# Fitting a helical minibinder to a bacterial thioredoxin

Oily side chains, exposed backbone and charges of both signs lie close together at this site, so a binder must cover nonpolar surface without stranding polar groups. The target is a bacterial thiol-disulfide isomerase or thioredoxin, possibly a single domain of it.

Target sequence: MRRRGFLAGALAMGATPVSARPVMPLHESPRQLLSPSFVDGSGQERTLEEFRGRTVLLNVWATWCVPCREEMPALDRLQARLGGPGFHVLALSIDRAGMDAVRRFYRDIGIRHLDLYLIEEMKGMLGFGIIGLPTTILIDPRGLEIARRVGPAEWDSAAALSYFQDIIAEGHNSR

Starting binder, 71 residues: MDEDLEITLEEFREFLERFKDDPMKATMRQLEQMANFYRYHLDELTEEEQEAFEDIIEKVMEYRKRRGLAQ

This is the structural model for those sequences.
């Protein structure tokens, strides 16, 4: 019998992450997701269709939502680490106070990598089937919802980064 | 779909009647059940019923904004 892979095996075991619940457990099958229109920081109308080909982490939030505000720096760091042709963090505000409120909040807390997006409150809530904030929806390159989470998360933890890297790799293969 | 979130049209209507005058009586789970039904069964609802659910959600969101609560 082999020496249980003492070479890198035991130390590779040391690199094995502690088992943890996934940050966003996948749905048993992808679900259809409505694509209501929203606006970007320049005031241009956008839809999720413009993000086809990428894995999108849609985060629906508001500046008055305490747990939303607390997790925004982690989302910004996630975008910095994994954002690119295959992955985009879409932080979509429902603030009735408008884009200037979102812009001020980003400035106040030092957001550097997230883009600005805004949707009318009820359009966002009803269009994405959301009843609480924050709600985060994982969308594959075809535009299908593959996971959903209500409540905040440590979006840039080692476990979360590994999770999203696997999803991105799988989404590339699904194109 | 999570079967725990599925409710019938009759249950949706019962929830509407129960919560329209006091939306904060609804638990998060009950609101999720209603939202799930609304999203997938919109064509089974009258415009009045659609508006009633939308009003419930709007009132819940307004309450949360005032208290700084989320979820």
């Amino acid at each position: 019998m082999r020496r249980r892979g003492f070479l890198a095996g035991a130390l590779a075991m040391g690199a094995t992450p502690v088992s943890a619940r996934p940050v966003m457990p996948l749905h048993e099958s992808p679900r259809q997701l409505l694509s209501p229109s929203f606006v970007d920081g320049s005031g241009q109308e956008r839809t999720l269709e413009e993000f086809r080909g990428r894995t999108v982490l849609l985060n629906v939030w508001a500046t008055w939502c305490v747990p939303c505000r607390e997790e925004m720096p982690a989302l910004d760091r996630l975008q910095a680490r994994l954002g690119g042709p295959g992955f985009h963090v879409l932080a979509l505000s429902i603030d009735r106070a408008g884009m200037d409120a979102v812009r001020r909040f980003y400035r106040d807390i030092g957001i550097r990598h997230l883009d600005l997006y805004l949707i009318e409150e009820m359009k966002g809530m009803l269009g994405f089937g959301i009843i609480g904030l924050p709600t985060t929806i994982l969308i594959d390159p075809r535009g299908l919802e593959i996971a959903r989470r209500v409540g905040p998360a440590e979006w840039d933890s080692a476990a979360a980064l590994s999770y999203f890297q696997d999803i991105i790799a799988e989404g590339h293969n699904s194109r | 779909m999570d079967e725990d979130l599925e409710i019938t049209l009759e249950e949706f209507r019962e929830f509407l009647e129960r919560f329209k005058d006091d939306p904060m009586k609804a638990t998060m789970r009950q609101l999720e059940q209603m939202a799930n039904f609304y999203r997938y069964h919109l064509d089974e609802l009258t415009e009045e019923e659609q508006e009633a659910f939308e009003d419930i959600i709007e009132k819940v969101m307004e309450y949360r904004k005032r208290r700084g609560l989320a979820q």

The structures and every change in binding are computed, and none is confirmed by measurement. Each variant is made from the incumbent, the best design so far, and compared with it. Residues belong to the binder unless assigned to the target.

## 1. M61G and G68M

M61, in helix 3, rests against target W64, M125 and L133, while loop residue G68 grazes target W64 and V66. How does the variant with M61G and G68M compare with the incumbent?

Prediction: It probably underperforms, and the starting design stays. No reliable pose emerges, but glycine plausibly leaves a nonpolar gap and loosens the helix.

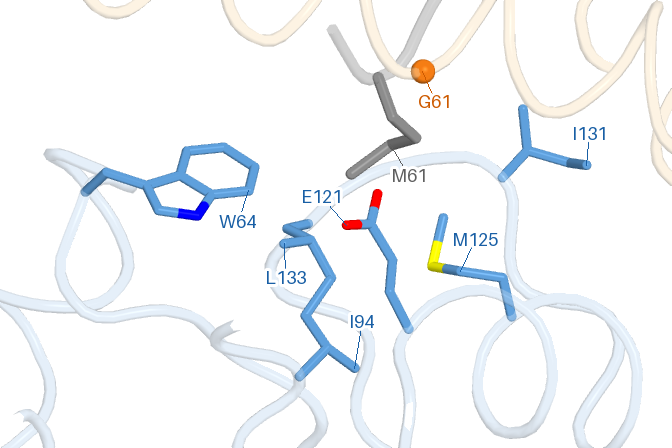
M61G among target W64, M125 and L133, with the old side chain gray, the new one orange and target residues blue. In every panel, a dashed line is a polar contact in that particular model; the text goes by what most predictions agree on, which may be fewer bonds.

## 2. E54F, M61Y and Q71V

In helix 3, E54 lies against target L126 and M61 against target W64, M125 and L133. Terminal Q71 has no steady partner. Does binding rise after E54F, M61Y and Q71V?

Prediction: No, it falls sharply. The variant cannot be placed with confidence. A rigid ring may fit poorly where flexible methionine sits, though any of the mutations could contribute.

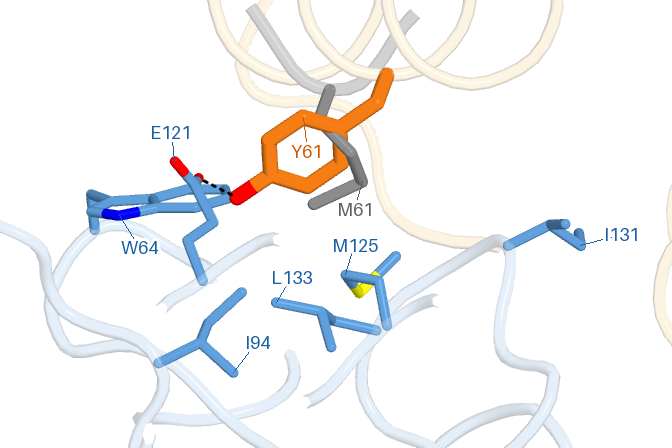
M61Y with target W64, M125 and L133.

## 3. E32Q and L69I

E32, in helix 2, leans on target I131, and loop residue L69 brushes target W64. Could E32Q and L69I weaken the interaction?

Prediction: Unlikely; they should strengthen it, and both are carried forward. Those contacts persist, and A70 gains a backbone-to-backbone hydrogen bond with target L133. A neutral amide may be easier than an acid to hold beside isoleucine, or I69 may settle the tail.

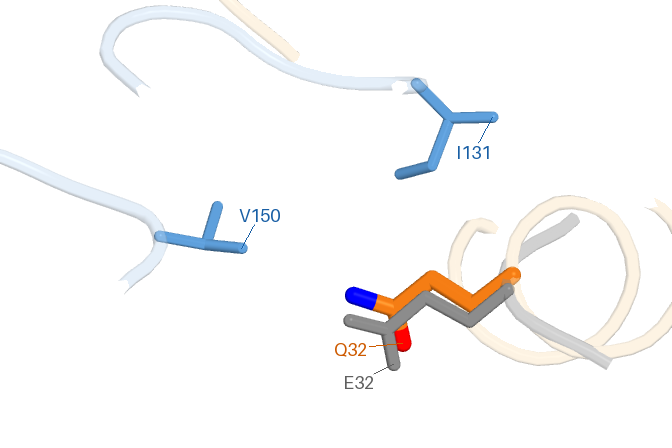
E32Q with target I131 and V150.

## 4. E58L and K65W

In helix 3, E58 forms a salt bridge with target R96 and touches target M122, while K65 lies along target W64. Is binding diminished in the E58L, K65W variant?

Prediction: Yes, diminished. There is no trustworthy pose to explain why, although leucine cannot keep the salt bridge and tryptophan may crowd the site.

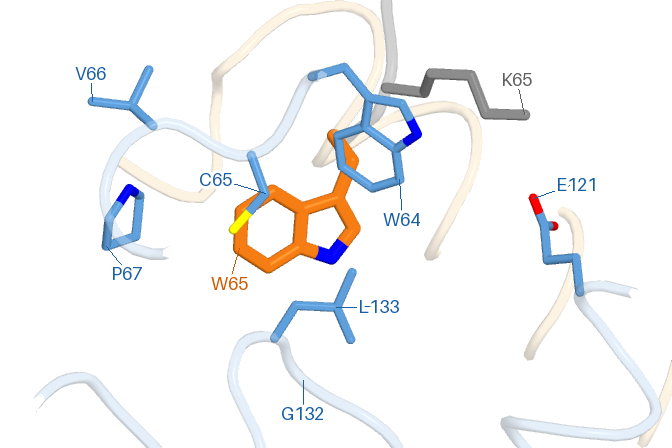
K65W, laid onto the incumbent's pose, with target W64, V66 and P67.

## 5. A35V and K65E

A35, in helix 2, just reaches target I131, and K65 rests on target W64. How does the A35V, K65E variant fare against the incumbent?

Prediction: It probably outperforms it and becomes the new incumbent. V35 meets target L126 and G129, and Q32 gains a hydrogen bond to the target G129 backbone. E65 stays on target W64 and pairs with target R96, despite the like charge of nearby target E121. E58 gives up its own bridge, and R39 and F53 also lose contacts. Fuller packing and the new charge pair may outweigh these losses.

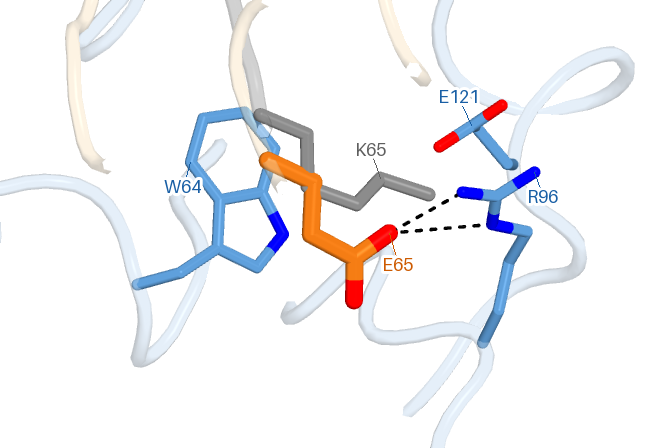
K65E with target W64, R96 and E121.

## 6. Q32I and E65L

Q32 bonds to the target G129 backbone and touches target I131, while E65 engages target W64 and R96. Does binding rise after Q32I and E65L?

Prediction: No, it falls steeply. The new residues still meet target I131 and W64, but the hydrogen bond and salt bridge vanish, and helix 3 loses some packing. Nonpolar contact alone seems a poor substitute for those polar links.

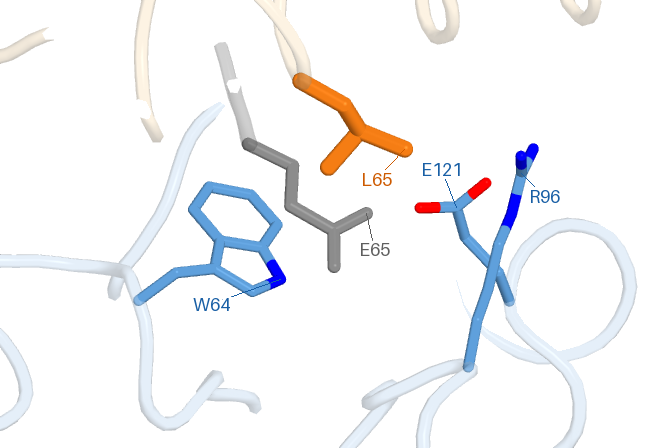
E65L with target W64, R96 and E121.

## 7. L31I, R39T and A70Y

In helix 2, L31 touches target I131 and R39 sits near the like charge of target R148. In the tail, A70 meets target P67. Could L31I, R39T and A70Y weaken the interaction?

Prediction: Yes, they likely weaken it greatly. I31 keeps its partner, T39 bonds to the target L126 backbone, and Y70 spreads over target C65, V66 and P67. However, I57 leaves target I131 and M61 leaves target W64, suggesting that gains at the rim come at the centre's expense.

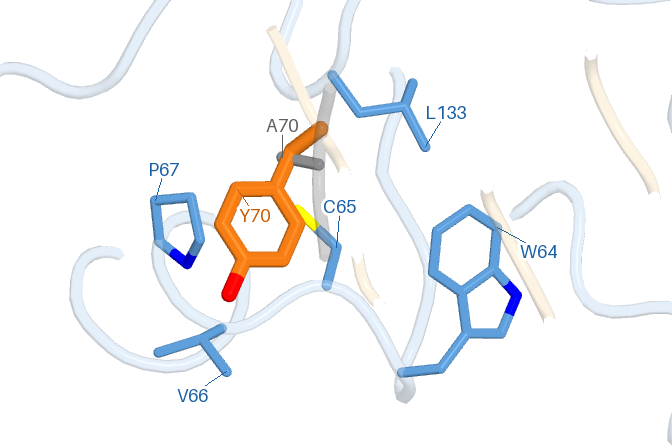
A70Y with target C65, V66, P67 and L133.

## 8. M61D and A70R

M61 nestles against target W64, E121 and M125, and A70 against target P67. Is binding diminished in the M61D, A70R variant?

Prediction: Yes, severely. No dependable pose results. Aspartate would put a charge in a largely nonpolar spot beside acidic target E121, a likely penalty, though arginine may also interfere.

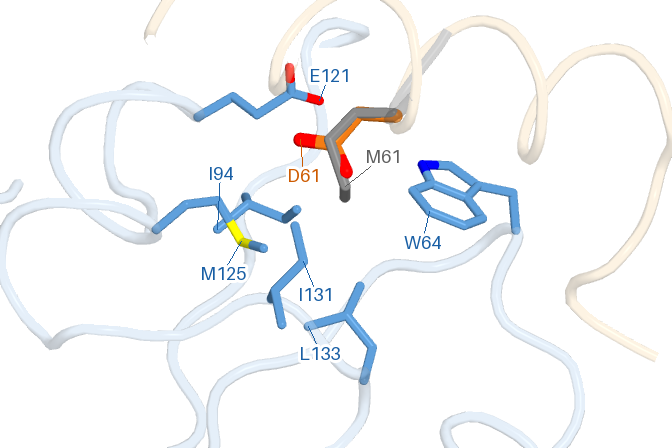
M61D, laid onto the incumbent's pose, with target W64, E121 and M125.

## 9. Q32E and V35T

Q32 contacts target I131 and the target G129 backbone, and V35 covers target L126 and G129. How does the Q32E, V35T variant compare with the incumbent?

Prediction: It probably underperforms. E32 only skims target I131 and T35 keeps just target L126, although R39 gains bonds to the target backbone. Charged glutamate cannot donate a hydrogen bond as glutamine does, and threonine is more polar than valine. Either difference could matter.

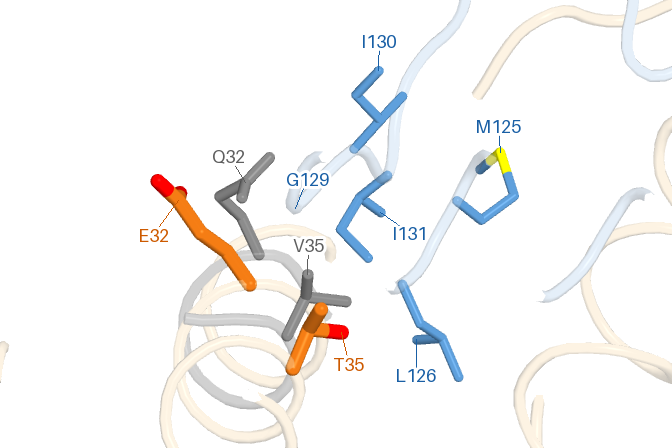
V35T and Q32E with target L126, G129 and I131.

## 10. L31V and R39Y

L31 presses on target I131, and R39 lies near target R148. Does binding rise after L31V and R39Y?

Prediction: No, it falls a long way. The pose is too uncertain to show why. Valine may be too short, and any relief from charge repulsion appears insufficient.

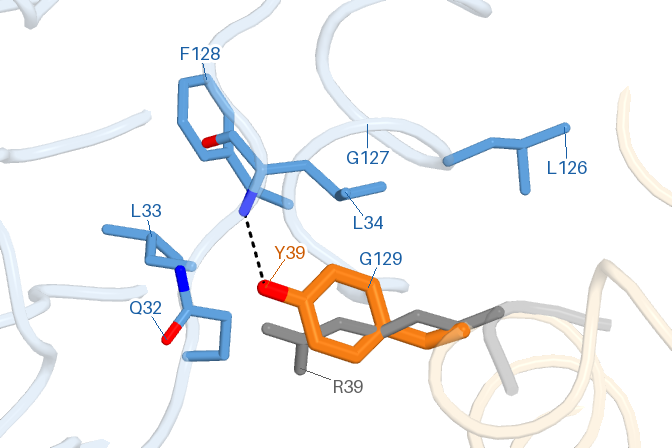
R39Y with target L33, L126, G127 and F128.

## 11. E44Q, V60I and E62D

E44 in helix 2 and V60 in helix 3 make no lasting target contact, while E62, also in helix 3, grazes target R96. Could E44Q, V60I and E62D weaken the interaction?

Prediction: Unlikely; they should strengthen it, and this variant takes over as incumbent. D62 forms a salt bridge with target R96, while Q44 and I60 stay off the interface. The shorter acid may place its charge better, though the other mutations could help through the binder's fold.

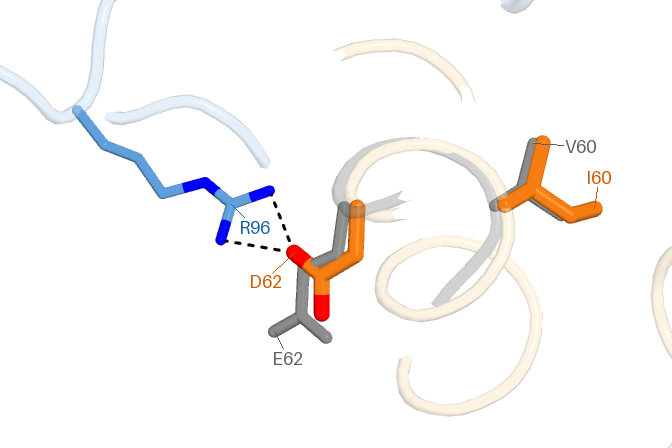
E62D and V60I with target R96.

## 12. M28R, D62E and E65K

M28, in helix 2, touches target I131. D62 and E65 both pair with target R96, and E65 also lies on target W64. Is binding diminished in the M28R, D62E, E65K variant?

Prediction: Yes, diminished. R28 and K65 keep their packing partners, but both salt bridges disappear and I57 slips off target I131. The lost charge pairing is a plausible cause.

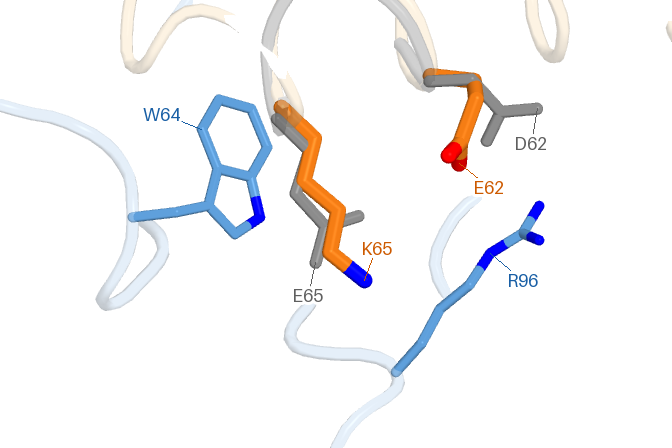
E65K and D62E with target W64 and R96.

## 13. F15K and I57Y

F15, in helix 1, has no steady target contact, while I57, in helix 3, meets target M122 and I131. How does the F15K, I57Y variant fare against the incumbent?

Prediction: It probably underperforms. Y57 reaches target M122, M125, L126 and I130, bonding to the backbone of the last, but M61 and R64 both leave target W64. The ring may displace helix 3, or lysine may destabilize the fold.

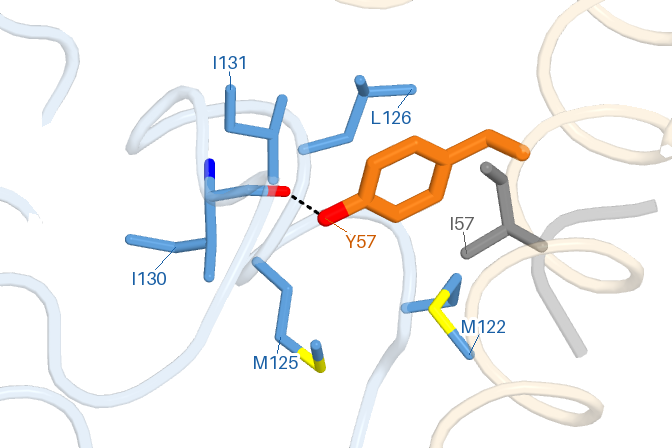
I57Y with target M122, M125, L126 and I130.

## 14. M1Q and A70Y

Terminal M1 brushes target R31. A70 touches target P67 and shares a backbone hydrogen bond with target L133. Does binding rise after M1Q and A70Y?

Prediction: No, it falls. Q1 only skims target E28 and R31, while Y70 lies against target P67 and L133 without the hydrogen bond. That loss may matter, but Y70 makes the bond in variant 7, so tyrosine does not simply forbid it.

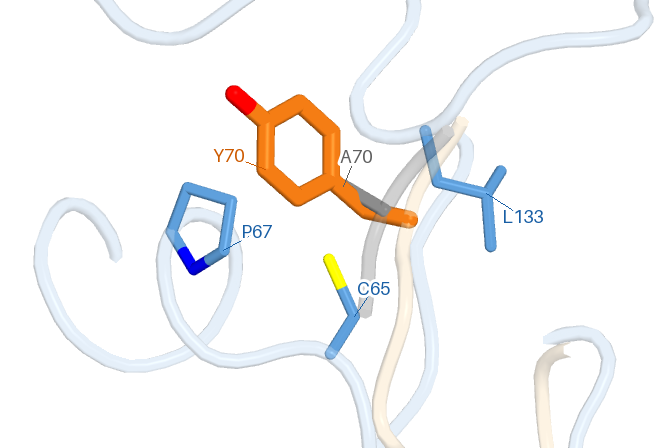
A70Y with target C65, P67 and L133.

## 15. Y38L and E65D

Y38, in helix 2, covers target L126, and E65 spans target W64 and R96. Could Y38L and E65D weaken the interaction?

Prediction: Yes, they likely weaken it substantially. Without a credible pose, the reason is tentative: aspartate may be too short to serve both partners, or leucine may replace the broad ring poorly.

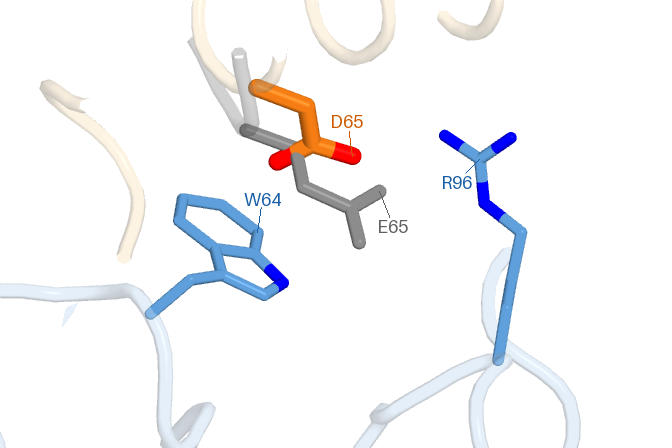
E65D, laid onto the incumbent's pose, with target W64 and R96.

## 16. R64E and E65H

R64, in helix 3, bonds to the target I131 backbone, E65 pairs with target R96, and both touch target W64. Is binding diminished in the R64E, E65H variant?

Prediction: Yes, greatly. Both new residues stay on target W64, but neither keeps its polar link. E58 regains a bridge to target R96, apparently too little compensation.

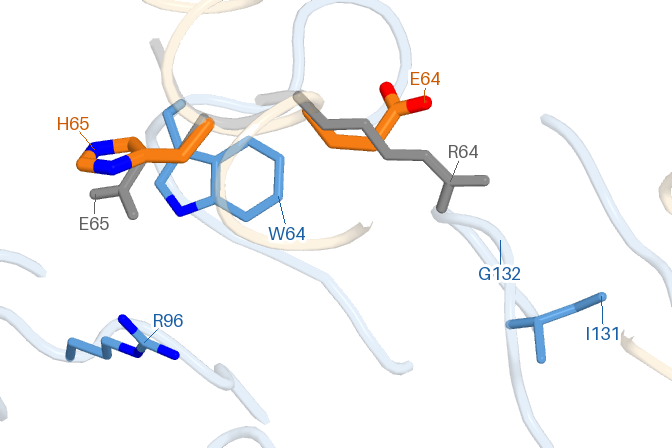
E65H and R64E with target W64, R96 and I131.

## 17. R39W and E54K

R39 now forms a salt bridge with target E145 near target R148, and E54 lightly touches target M122 and L126. How does the R39W, E54K variant compare with the incumbent?

Prediction: It probably underperforms by a wide margin. W39 contacts target L33, L34 and G129 and bonds to the target G127 backbone, while K54 rests on target L126. The lost salt bridge may outweigh this added contact, or the charge reversal at position 54 may be costly.

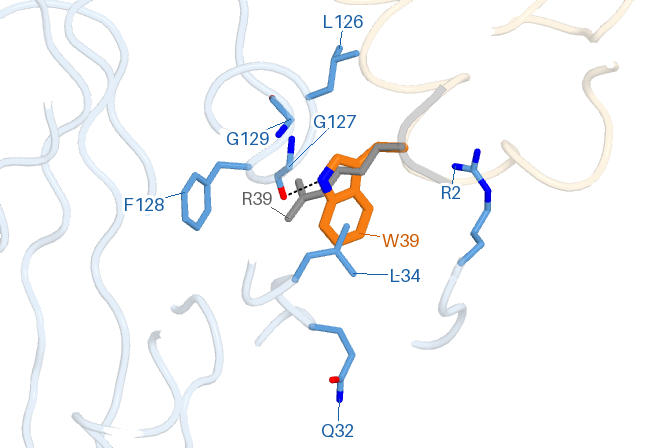
R39W with target L34, G127 and G129.

## What does this target want from a binder?

The best design is variant 11, which carries E32Q, A35V, E44Q, V60I, E62D, K65E and L69I. It has a confidently modelled interface and is predicted to bind far better than the start.

Final sequence: MDEDLEITLEEFREFLERFKDDPMKATMRQLQQMVNFYRYHLDQLTEEEQEAFEDIIEKIMDYRERRGIAQ

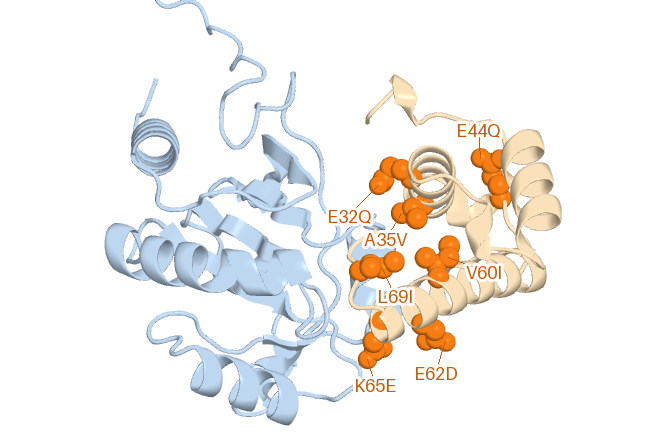
The final complex, with the target pale blue, the binder pale orange and side chains that differ from the start as orange spheres.

Because mutations always come in groups, preferences at single positions are inferences. The predictions favor a nonpolar centre: M28, L31 and I57 around target I131, V35 beside target G129, Y38 on target L126, and flexible M61 against target W64 and M125.

Around that centre they favor polar groups of suitable reach. These are aspartate at 62 and glutamate at 65 for target R96, a neutral amide at 32, arginine at 39 for target E145, and arginine at 64 for the target I131 backbone. In the tail, small A70 sits against target P67 and bonds to the target L133 backbone.

The predictions argue against glycine, a ring or an acid at 61, against shortening or rebranching L31, and against trading polar links for oily bulk. Large aromatics at 39, 57 or 70 add contacts, yet every variant carrying one is predicted to bind less well.